The target is a YbaB/EbfC DNA-binding family protein from Pseudonocardiaceae.

Target sequence: MTEQPQWLADLQRRGEEMVRQSRQAQEELAELAETAASADRMVTVTVGANGALRQLTIDDRAMRRSGAELAATITQLAGRAQAAAARRAVRVVEPFAGEEGMEFLRSQLPPEDDEDGGAEQGSARGRDRRDDDDDPPQSFLRPAH

Starting minibinder: SLELLAKAIVKNQEKIYREDKKAAEEDIGEEKGDEVAMGAFKANMELILPVAMPFLAKLVEKEVEKFLNQ

Predicted structure:
Amino acid sequence: MTEQPQWLADLQRRGEEMVRQSRQAQEELAELAETAASADRMVTVTVGANGALRQLTIDDRAMRRSGAELAATITQLAGRAQAAAARRAVRVVEPFAGEEGMEFLRSQLPPEDDEDGGAEQGSARGRDRRDDDDDPPQSFLRPAH
Amino acid sequence: SLELLAKAIVKNQEKIYREDKKAAEEDIGEEKGDEVAMGAFKANMELILPVAMPFLAKLVEKEVEKFLNQ
């Protein structure tokens, strides 16, 4: 009986899969880019998964606007791109809930009847239901900074 | 909601921990079984947190603390 116990084999297999899944998620987040464009498409803003500005384009014709108008347009586009990037980033992380966690989520959510009107429900920013503080994370786990 | 997602992530890992602990303690005893199962739980959370966005990561950490301090 020199073979590894089943419980240990299962634990090691899941650990290896977790490493693989984490690496894949990090690659997806690194490649994530969202672009928003003005209605006339003269201004575009592209952001990454963390919301950082990656690219800004301004057509020469847009330079006829006042600086204030152009700044407001850029700010609005950045907000839209950042919201879209956040929604995609959340989808990258959702698989870590597993099938059991996804079943739990379905049991806690309203029925699908409102999904057409619920496109906003995927927003990463609109779900603060609790009064939890934004305390610094505890040291039981020190994320790589 | 991100809060529900954080709870789902941690709940999934709690279930795995409890199953691992139960199986391991039958083989190597309660103390060592718990040590191995808890070590795997923490290692998995260390892989998940860097992938989570900062706000989600805080929610996950709060749920983990609830689990550890129950």
């Amino acid at each position: 009986m020199t073979e590894q116990p089943q419980w240990l084999a299962d634990l090691q297999r899941r650990g290896e899969e977790m490493v693989r899944q984490s690496r894949q998620a990090q690659e997806e987040l690194a490649e994530l880019a969202e672009t928003a464009a003005s209605a006339d498409r003269m201004v575009t803003v592209t952001v990454g998964a963390n919301g950082a500005l990656r690219q800004l384009t301004i057509d020469d014709r847009a330079m006829r606007r006042s600086g204030a108008e152009l700044a407001a347009t850029i700010t609005q586009l950045a907000g839209r791109a950042q919201a879209a990037a956040a929604r995609r980033a959340v989808r990258v992380v959702e698989p870590f809930a597993g099938e059991e966690g996804m079943e739990f989520l379905r049991s806690q959510l309203p029925p699908e009847d409102d999904e057409d009107g619920g496109a906003e429900q995927g927003s990463a920013r609109g779900r603060d239901r609790r009064d939890d503080d934004d305390d610094p994370p505890q040291s039981f786990l020190r994320p790589a900074h | 909601s991100l809060e529900l997602l954080a709870k789902a992530i941690v709940k999934n890992q709690e279930k795995i921990y409890r199953e691992d602990k139960k199986a391991a303690e039958e083989d190597i005893g309660e103390e060592k079984g718990d040590e191995v199962a808890m070590g795997a739980f923490k290692a998995n959370m260390e892989l998940i947190l860097p992938v989570a966005m900062p706000f989600l990561a805080k929610l996950v950490e709060k749920e983990v603390e609830k689990f550890l301090n129950q």

The binder has three helices. The first runs along target Phe96 to Leu105, then reaches target Arg14, Leu11 and Trp7. The second lies against target Trp7 to Gln26, and the third touches target Val93. All structures and outcomes here come from prediction, with nothing measured in an assay. The starting design serves as the first lead.

## Trial 1: positions 51 and 65

Binder Val51, against target Ser22, Ala25, Gln26 and Phe96, goes to Trp, and Glu65, with no steady contact, goes to Asn. Relative to the start, predicted binding deteriorates, and both swaps are dropped. The tryptophan hydrogen-bonds to target Ser22 and adds Leu29 and Val93, but the binder shifts and its Met53 leaves target Ala89. Crowding may be responsible, though neither swap is isolated.

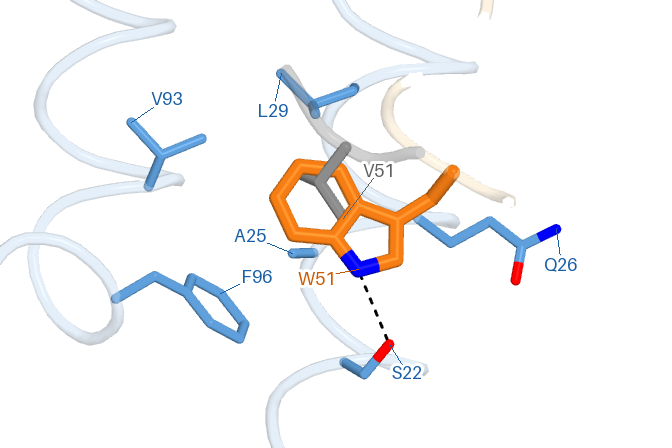
Val51 to Trp, old side chain gray and new orange, with target Ser22, Ala25, Gln26, Leu29, Val93 and Phe96 in blue. Here and below, any dashes link polar atoms that lie close in one sampled model; some don't hold up in repeat predictions, and the text doesn't count them.

## Trial 2: position 23

Binder Ala23, touching target Trp7, becomes Pro. As far as predicted binding goes, this is severely detrimental, so alanine stays. No reliable pose emerges. Proline cannot donate a backbone hydrogen bond and probably disrupts the first helix.

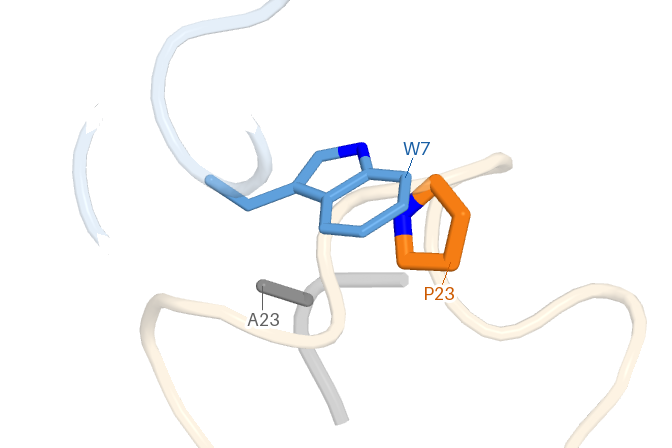
Ala23 to Pro, overlaid on the earlier pose beside target Trp7.

## Trial 3: position 5

The swap is Leu5 to Lys, where the leucine rests against target Glu94. The computed verdict is much weaker binding, and the swap is rejected. The model cannot place the binder with confidence. Despite the nearby acid, this spot probably needs hydrophobic packing, with target Val90 and Leu105 close by.

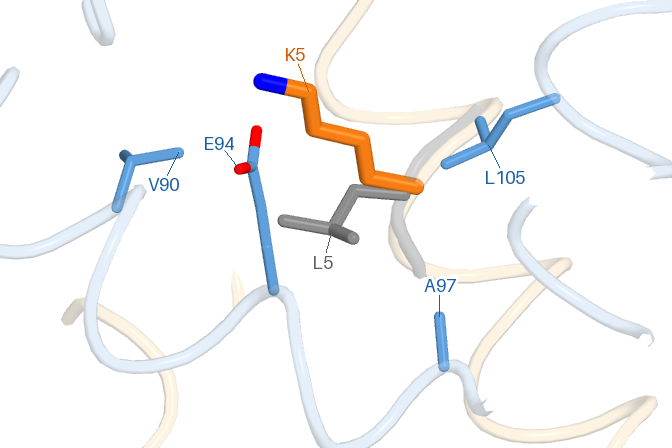
Leu5 to Lys, overlaid on the earlier pose near target Val90, Glu94, Ala97 and Leu105.

## Trial 4: position 24

Binder Ala24 also touches target Trp7. If it becomes Phe, the binder is expected to bind about equally well, so the lead stands. The ring meets Trp7, while binder Ala23 loses that contact and Ile48 loses target Met18, perhaps cancelling any gain.

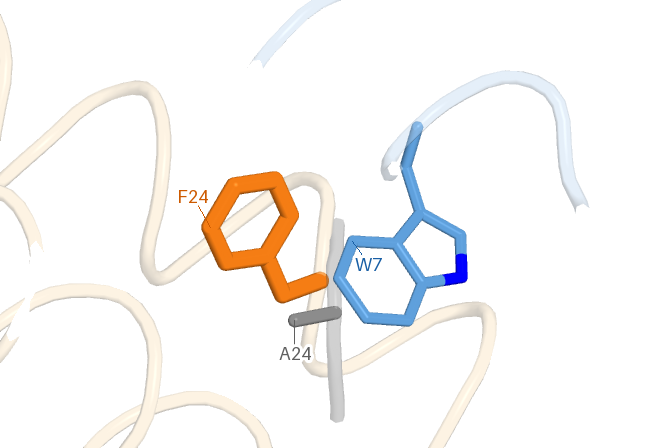
Ala24 to Phe beside target Trp7.

## Trial 5: position 46

Binder Glu46, with no lasting target contact, becomes Gln. Relative to the current lead, predicted binding improves, and Gln46 is carried forward. The glutamine has no steady partner either, so contacts do not explain the gain. Removing a negative charge might suit this acidic target.

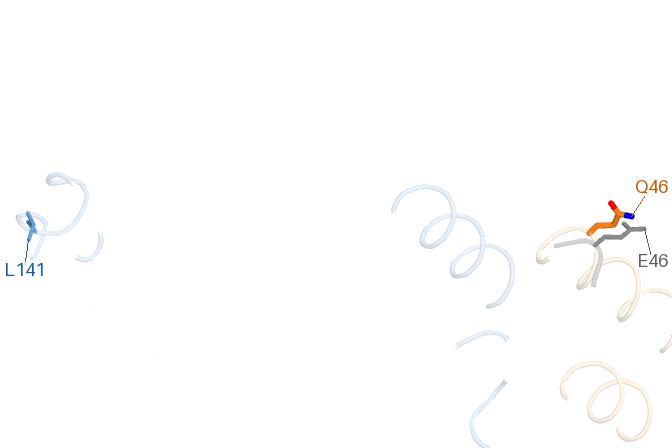
Glu46 to Gln, shown with target Leu141.

## Trial 6: positions 8 and 50

The swaps are Ala8 to Leu and Pro50 to Asn. In the current lead, the alanine touches target Gly101 and the proline grazes target Gln26. For binding, the pair is predicted to be beneficial, and both are kept.

The pose adjusts: Leu8 covers target Gly101, Phe104 and Leu105, and binder Leu4 also reaches Leu105. Binder Asn50 still only grazes Gln26. Leucine plausibly fills the space above the glycine, but removing a helical proline could also help.

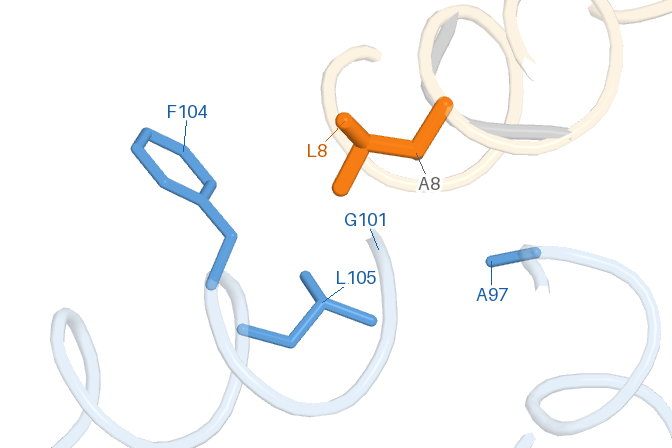
Ala8 to Leu near target Ala97, Gly101, Phe104 and Leu105, with the old binder overlaid on the new pose.

## Trial 7: positions 8 and 24

Binder Leu8, on target Gly101, Phe104 and Leu105, goes to Val, while Ala24, on target Trp7, goes to Tyr. The model calls binding greatly weakened, and neither is kept.

Valine trades target Phe104 for Ala97, and tyrosine keeps Trp7 and hydrogen-bonds to target Arg14. The binder shifts, loosening its packing at Leu5, Ile9 and Asp20. Valine's shorter reach and lower helix preference may hurt, as may the tyrosine.

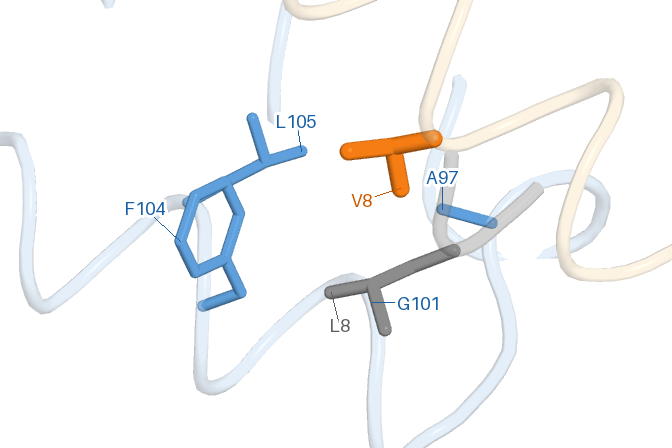
Leu8 to Val with target Ala97, Gly101, Phe104 and Leu105.

## Trial 8: position 56

Binder Leu56 lies against target Val93. With Met there, binding is expected to be about as good, and leucine remains. The pose moves and methionine only brushes Val93, suggesting that tight packing here is not essential.

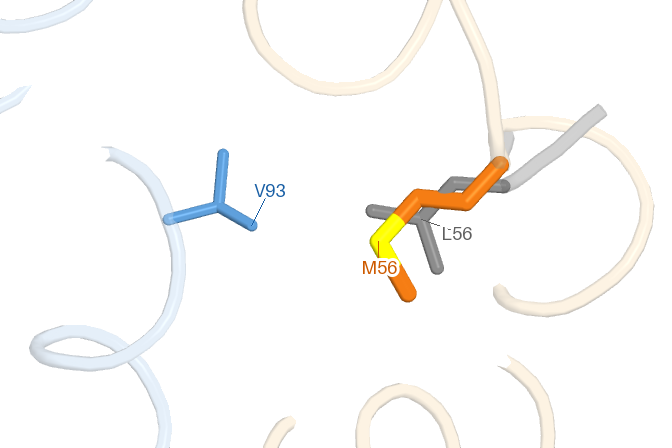
Leu56 to Met beside target Val93, with the old binder overlaid on the new pose.

## Trial 9: position 15

Binder Lys15, salt-bridged to target Glu100, becomes Leu. Against the current lead, predicted binding deteriorates sharply, so lysine stays. No dependable pose is found. A hydrophobic side chain may be poorly suited beside this carboxylate, and the lost bridge need not be the cause.

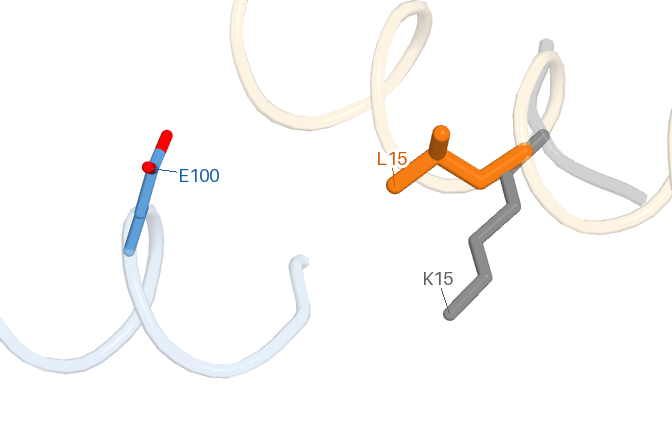
Leu in place of Lys15, with target Glu100.

## Trial 10: position 7

The swap is Lys7 to Arg, at a binder position without a steady target contact. In terms of predicted binding it is neutral, and it is not adopted. The pose shifts, but arginine also finds no lasting partner, as might be expected when the charge is conserved.

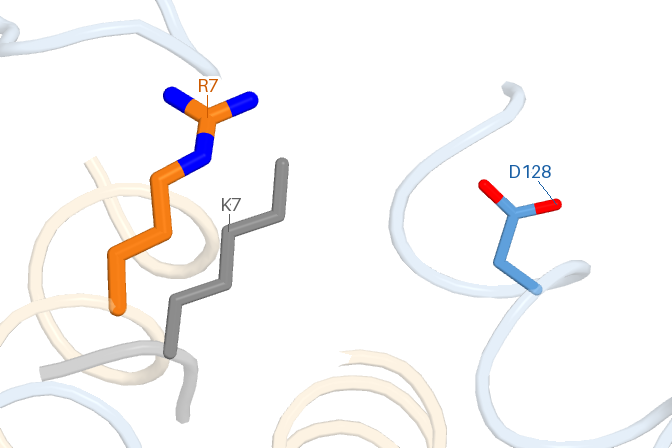
Lys7 to Arg, shown with target Asp128.

## Trial 11: positions 16 and 53

Binder Ile16, just brushing target Arg14, goes to Glu, and loop residue Met53, against target Leu29 and Ala89, goes to Pro. The computed call is improved binding, and this becomes the current lead.

In the shifted pose, Glu16 forms a salt bridge with target Arg14, while Pro53 keeps Ala89 and gives up Leu29. Charge pairing is a likely benefit, and proline may stiffen the loop, but their shares cannot be separated.

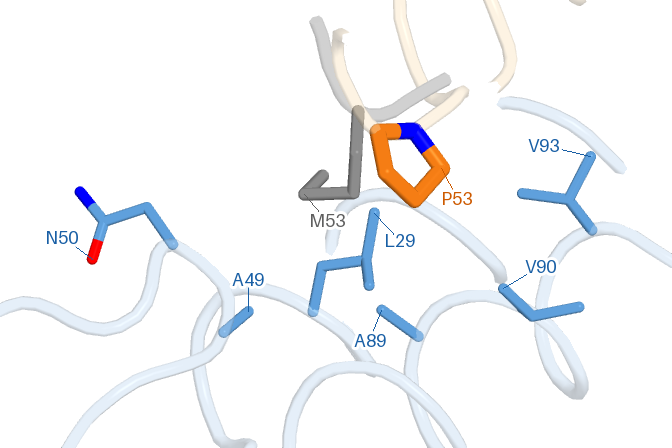
Met53 to Pro among target Leu29, Ala49, Asn50, Ala89, Val90 and Val93.

## Trial 12: position 15

Binder Lys15 still pairs with target Glu100. If it becomes Arg, the binder should bind about equally well by prediction, and the lead is unchanged. Arginine hardly reaches Glu100, so a long polar side chain may suffice without a steady salt bridge.

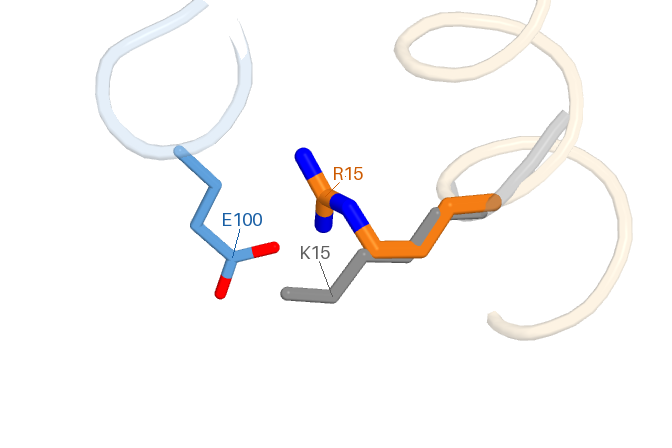
Lys15 to Arg near target Glu100.

## Trial 13: positions 8 and 9

Binder Leu8, on target Gly101, Phe104 and Leu105, becomes Ile, and Ile9, on target Phe96 and Ala97, becomes Thr. Relative to the current lead, modelled binding deteriorates, and both are discarded.

Ile8 meets target Glu100 and Phe104 but leaves Gly101 and Leu105, and Thr9 loses target Phe96. Binder Leu4 also releases Leu105. Poorer coverage of this hydrophobic patch is the likely cost, from either swap or both.

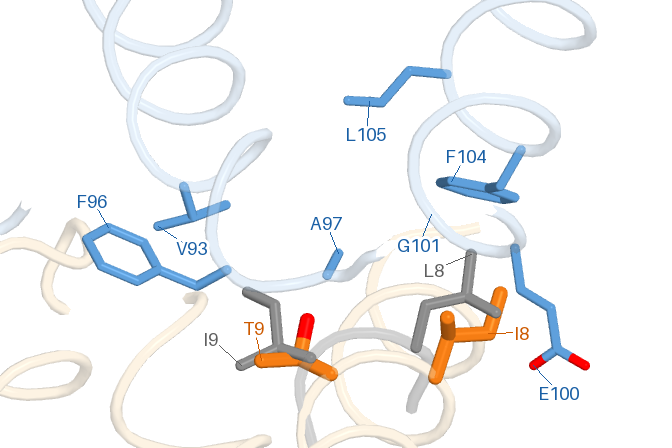
Leu8 to Ile and Ile9 to Thr, facing target Phe96, Ala97, Glu100, Gly101, Phe104 and Leu105.

## Trial 14: positions 24 and 47

The swaps are Ala24 to Leu, beside target Trp7, and Leu47 to Thr. The old leucine covers target Met18, Val19 and Ser22, with a backbone hydrogen bond to Ser22. For binding, the combination is predicted to be highly detrimental, and it is dropped.

Thr47 retains only Met18. Leu24 still meets Trp7, but binder Val36 loses it, and Asp20 leaves target Leu11. Threonine seems too small and polar here, although Leu24 may contribute.

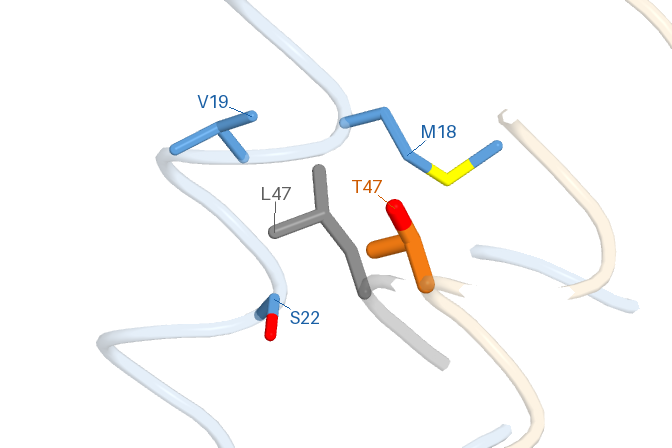
Leu47 to Thr with target Met18, Val19 and Ser22.

## Trial 15: positions 48 and 56

Binder Ile48, against target Met18 and Phe96, goes to Met, and Leu56, against target Val93, goes to Trp. The prediction is far weaker binding, so the lead holds.

Both new residues keep the old partners, but the pose changes: binder Leu47 loses target Ser22 and Val51 loses target Ala25, while a few contacts form elsewhere. Tryptophan's bulk or methionine's different shape may unseat the second helix.

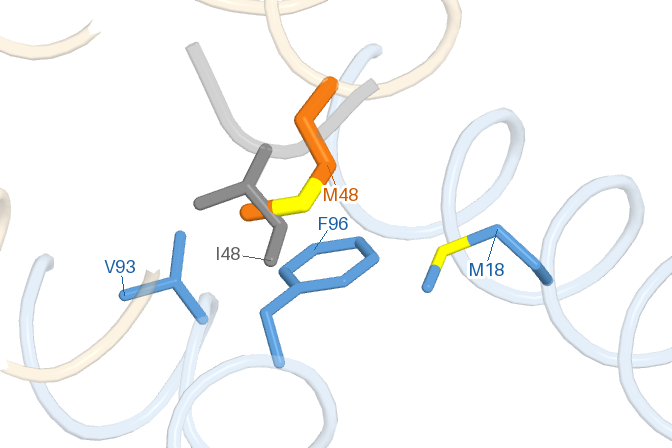
Ile48 to Met with target Met18, Val93 and Phe96.

## Trial 16: positions 15 and 16

Binder Lys15 and Glu16 form salt bridges with target Glu100 and Arg14, respectively. With Lys15 to Gln and Glu16 to Asp, the binder is expected to bind about as well, and neither is adopted. Aspartate preserves the Arg14 bridge, while glutamine only skims Glu100, again suggesting that polarity is enough at position 15.

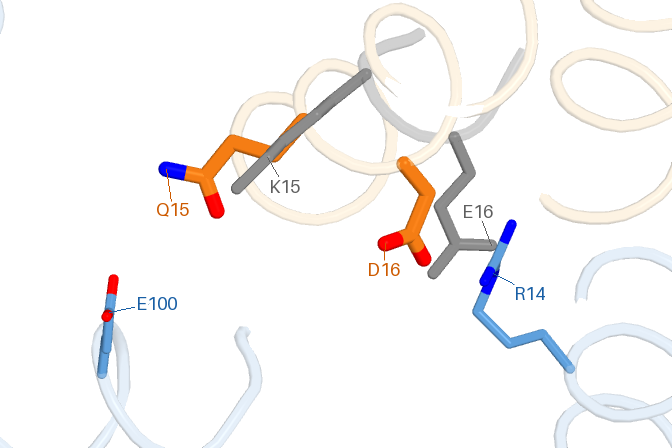
Glu16 to Asp and Lys15 to Gln, with target Arg14 and Glu100.

## The final design

The overall best is the trial 11 design, carrying Ala8 to Leu, Ile16 to Glu, Glu46 to Gln, Pro50 to Asn and Met53 to Pro. It is predicted to bind far better than the start, with a confidently modelled interface.

Final sequence: SLELLAKLIVKNQEKEYREDKKAAEEDIGEEKGDEVAMGAFKANMQLILNVAPPFLAKLVEKEVEKFLNQ

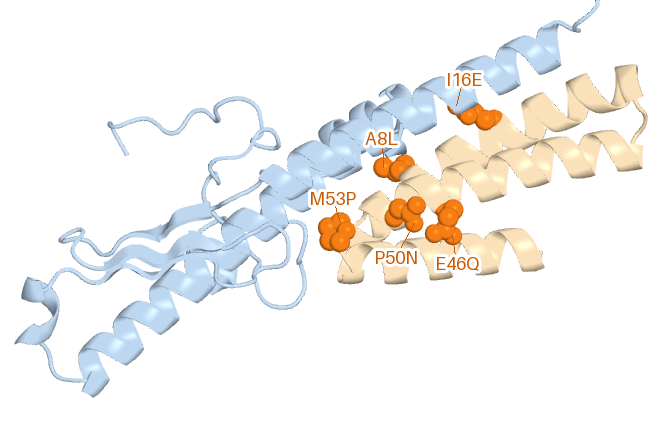
The final complex, target pale blue and binder pale orange, with changed side chains as orange spheres.

## What this target wants

The predictions favor hydrophobic binder residues over target Phe96 to Leu105 and neighbouring Glu94: leucines at 4, 5 and 8, and isoleucine at 9. They also favor Leu47, Ile48 and Val51 across target Met18 to Gln26 and Phe96. Target Trp7 is surrounded by binder Ala23, Ala24, Asp27, Ile28 and Val36, and Phe at 24 adds no predicted benefit.

Among polar binder positions, the preferred design has acids at 16 and 20 facing target Arg14, Lys or another long polar residue at 15, and Gln at 46. Proline is accommodated in the loop at 53.

The models argue against helical proline at 23, lysine at 5 and leucine at 15. More tentatively, since these came in paired swaps, they disfavor Val or Ile at 8, Thr at 9 or 47, Tyr or Leu at 24, Met at 48, and Trp at 51 or 56.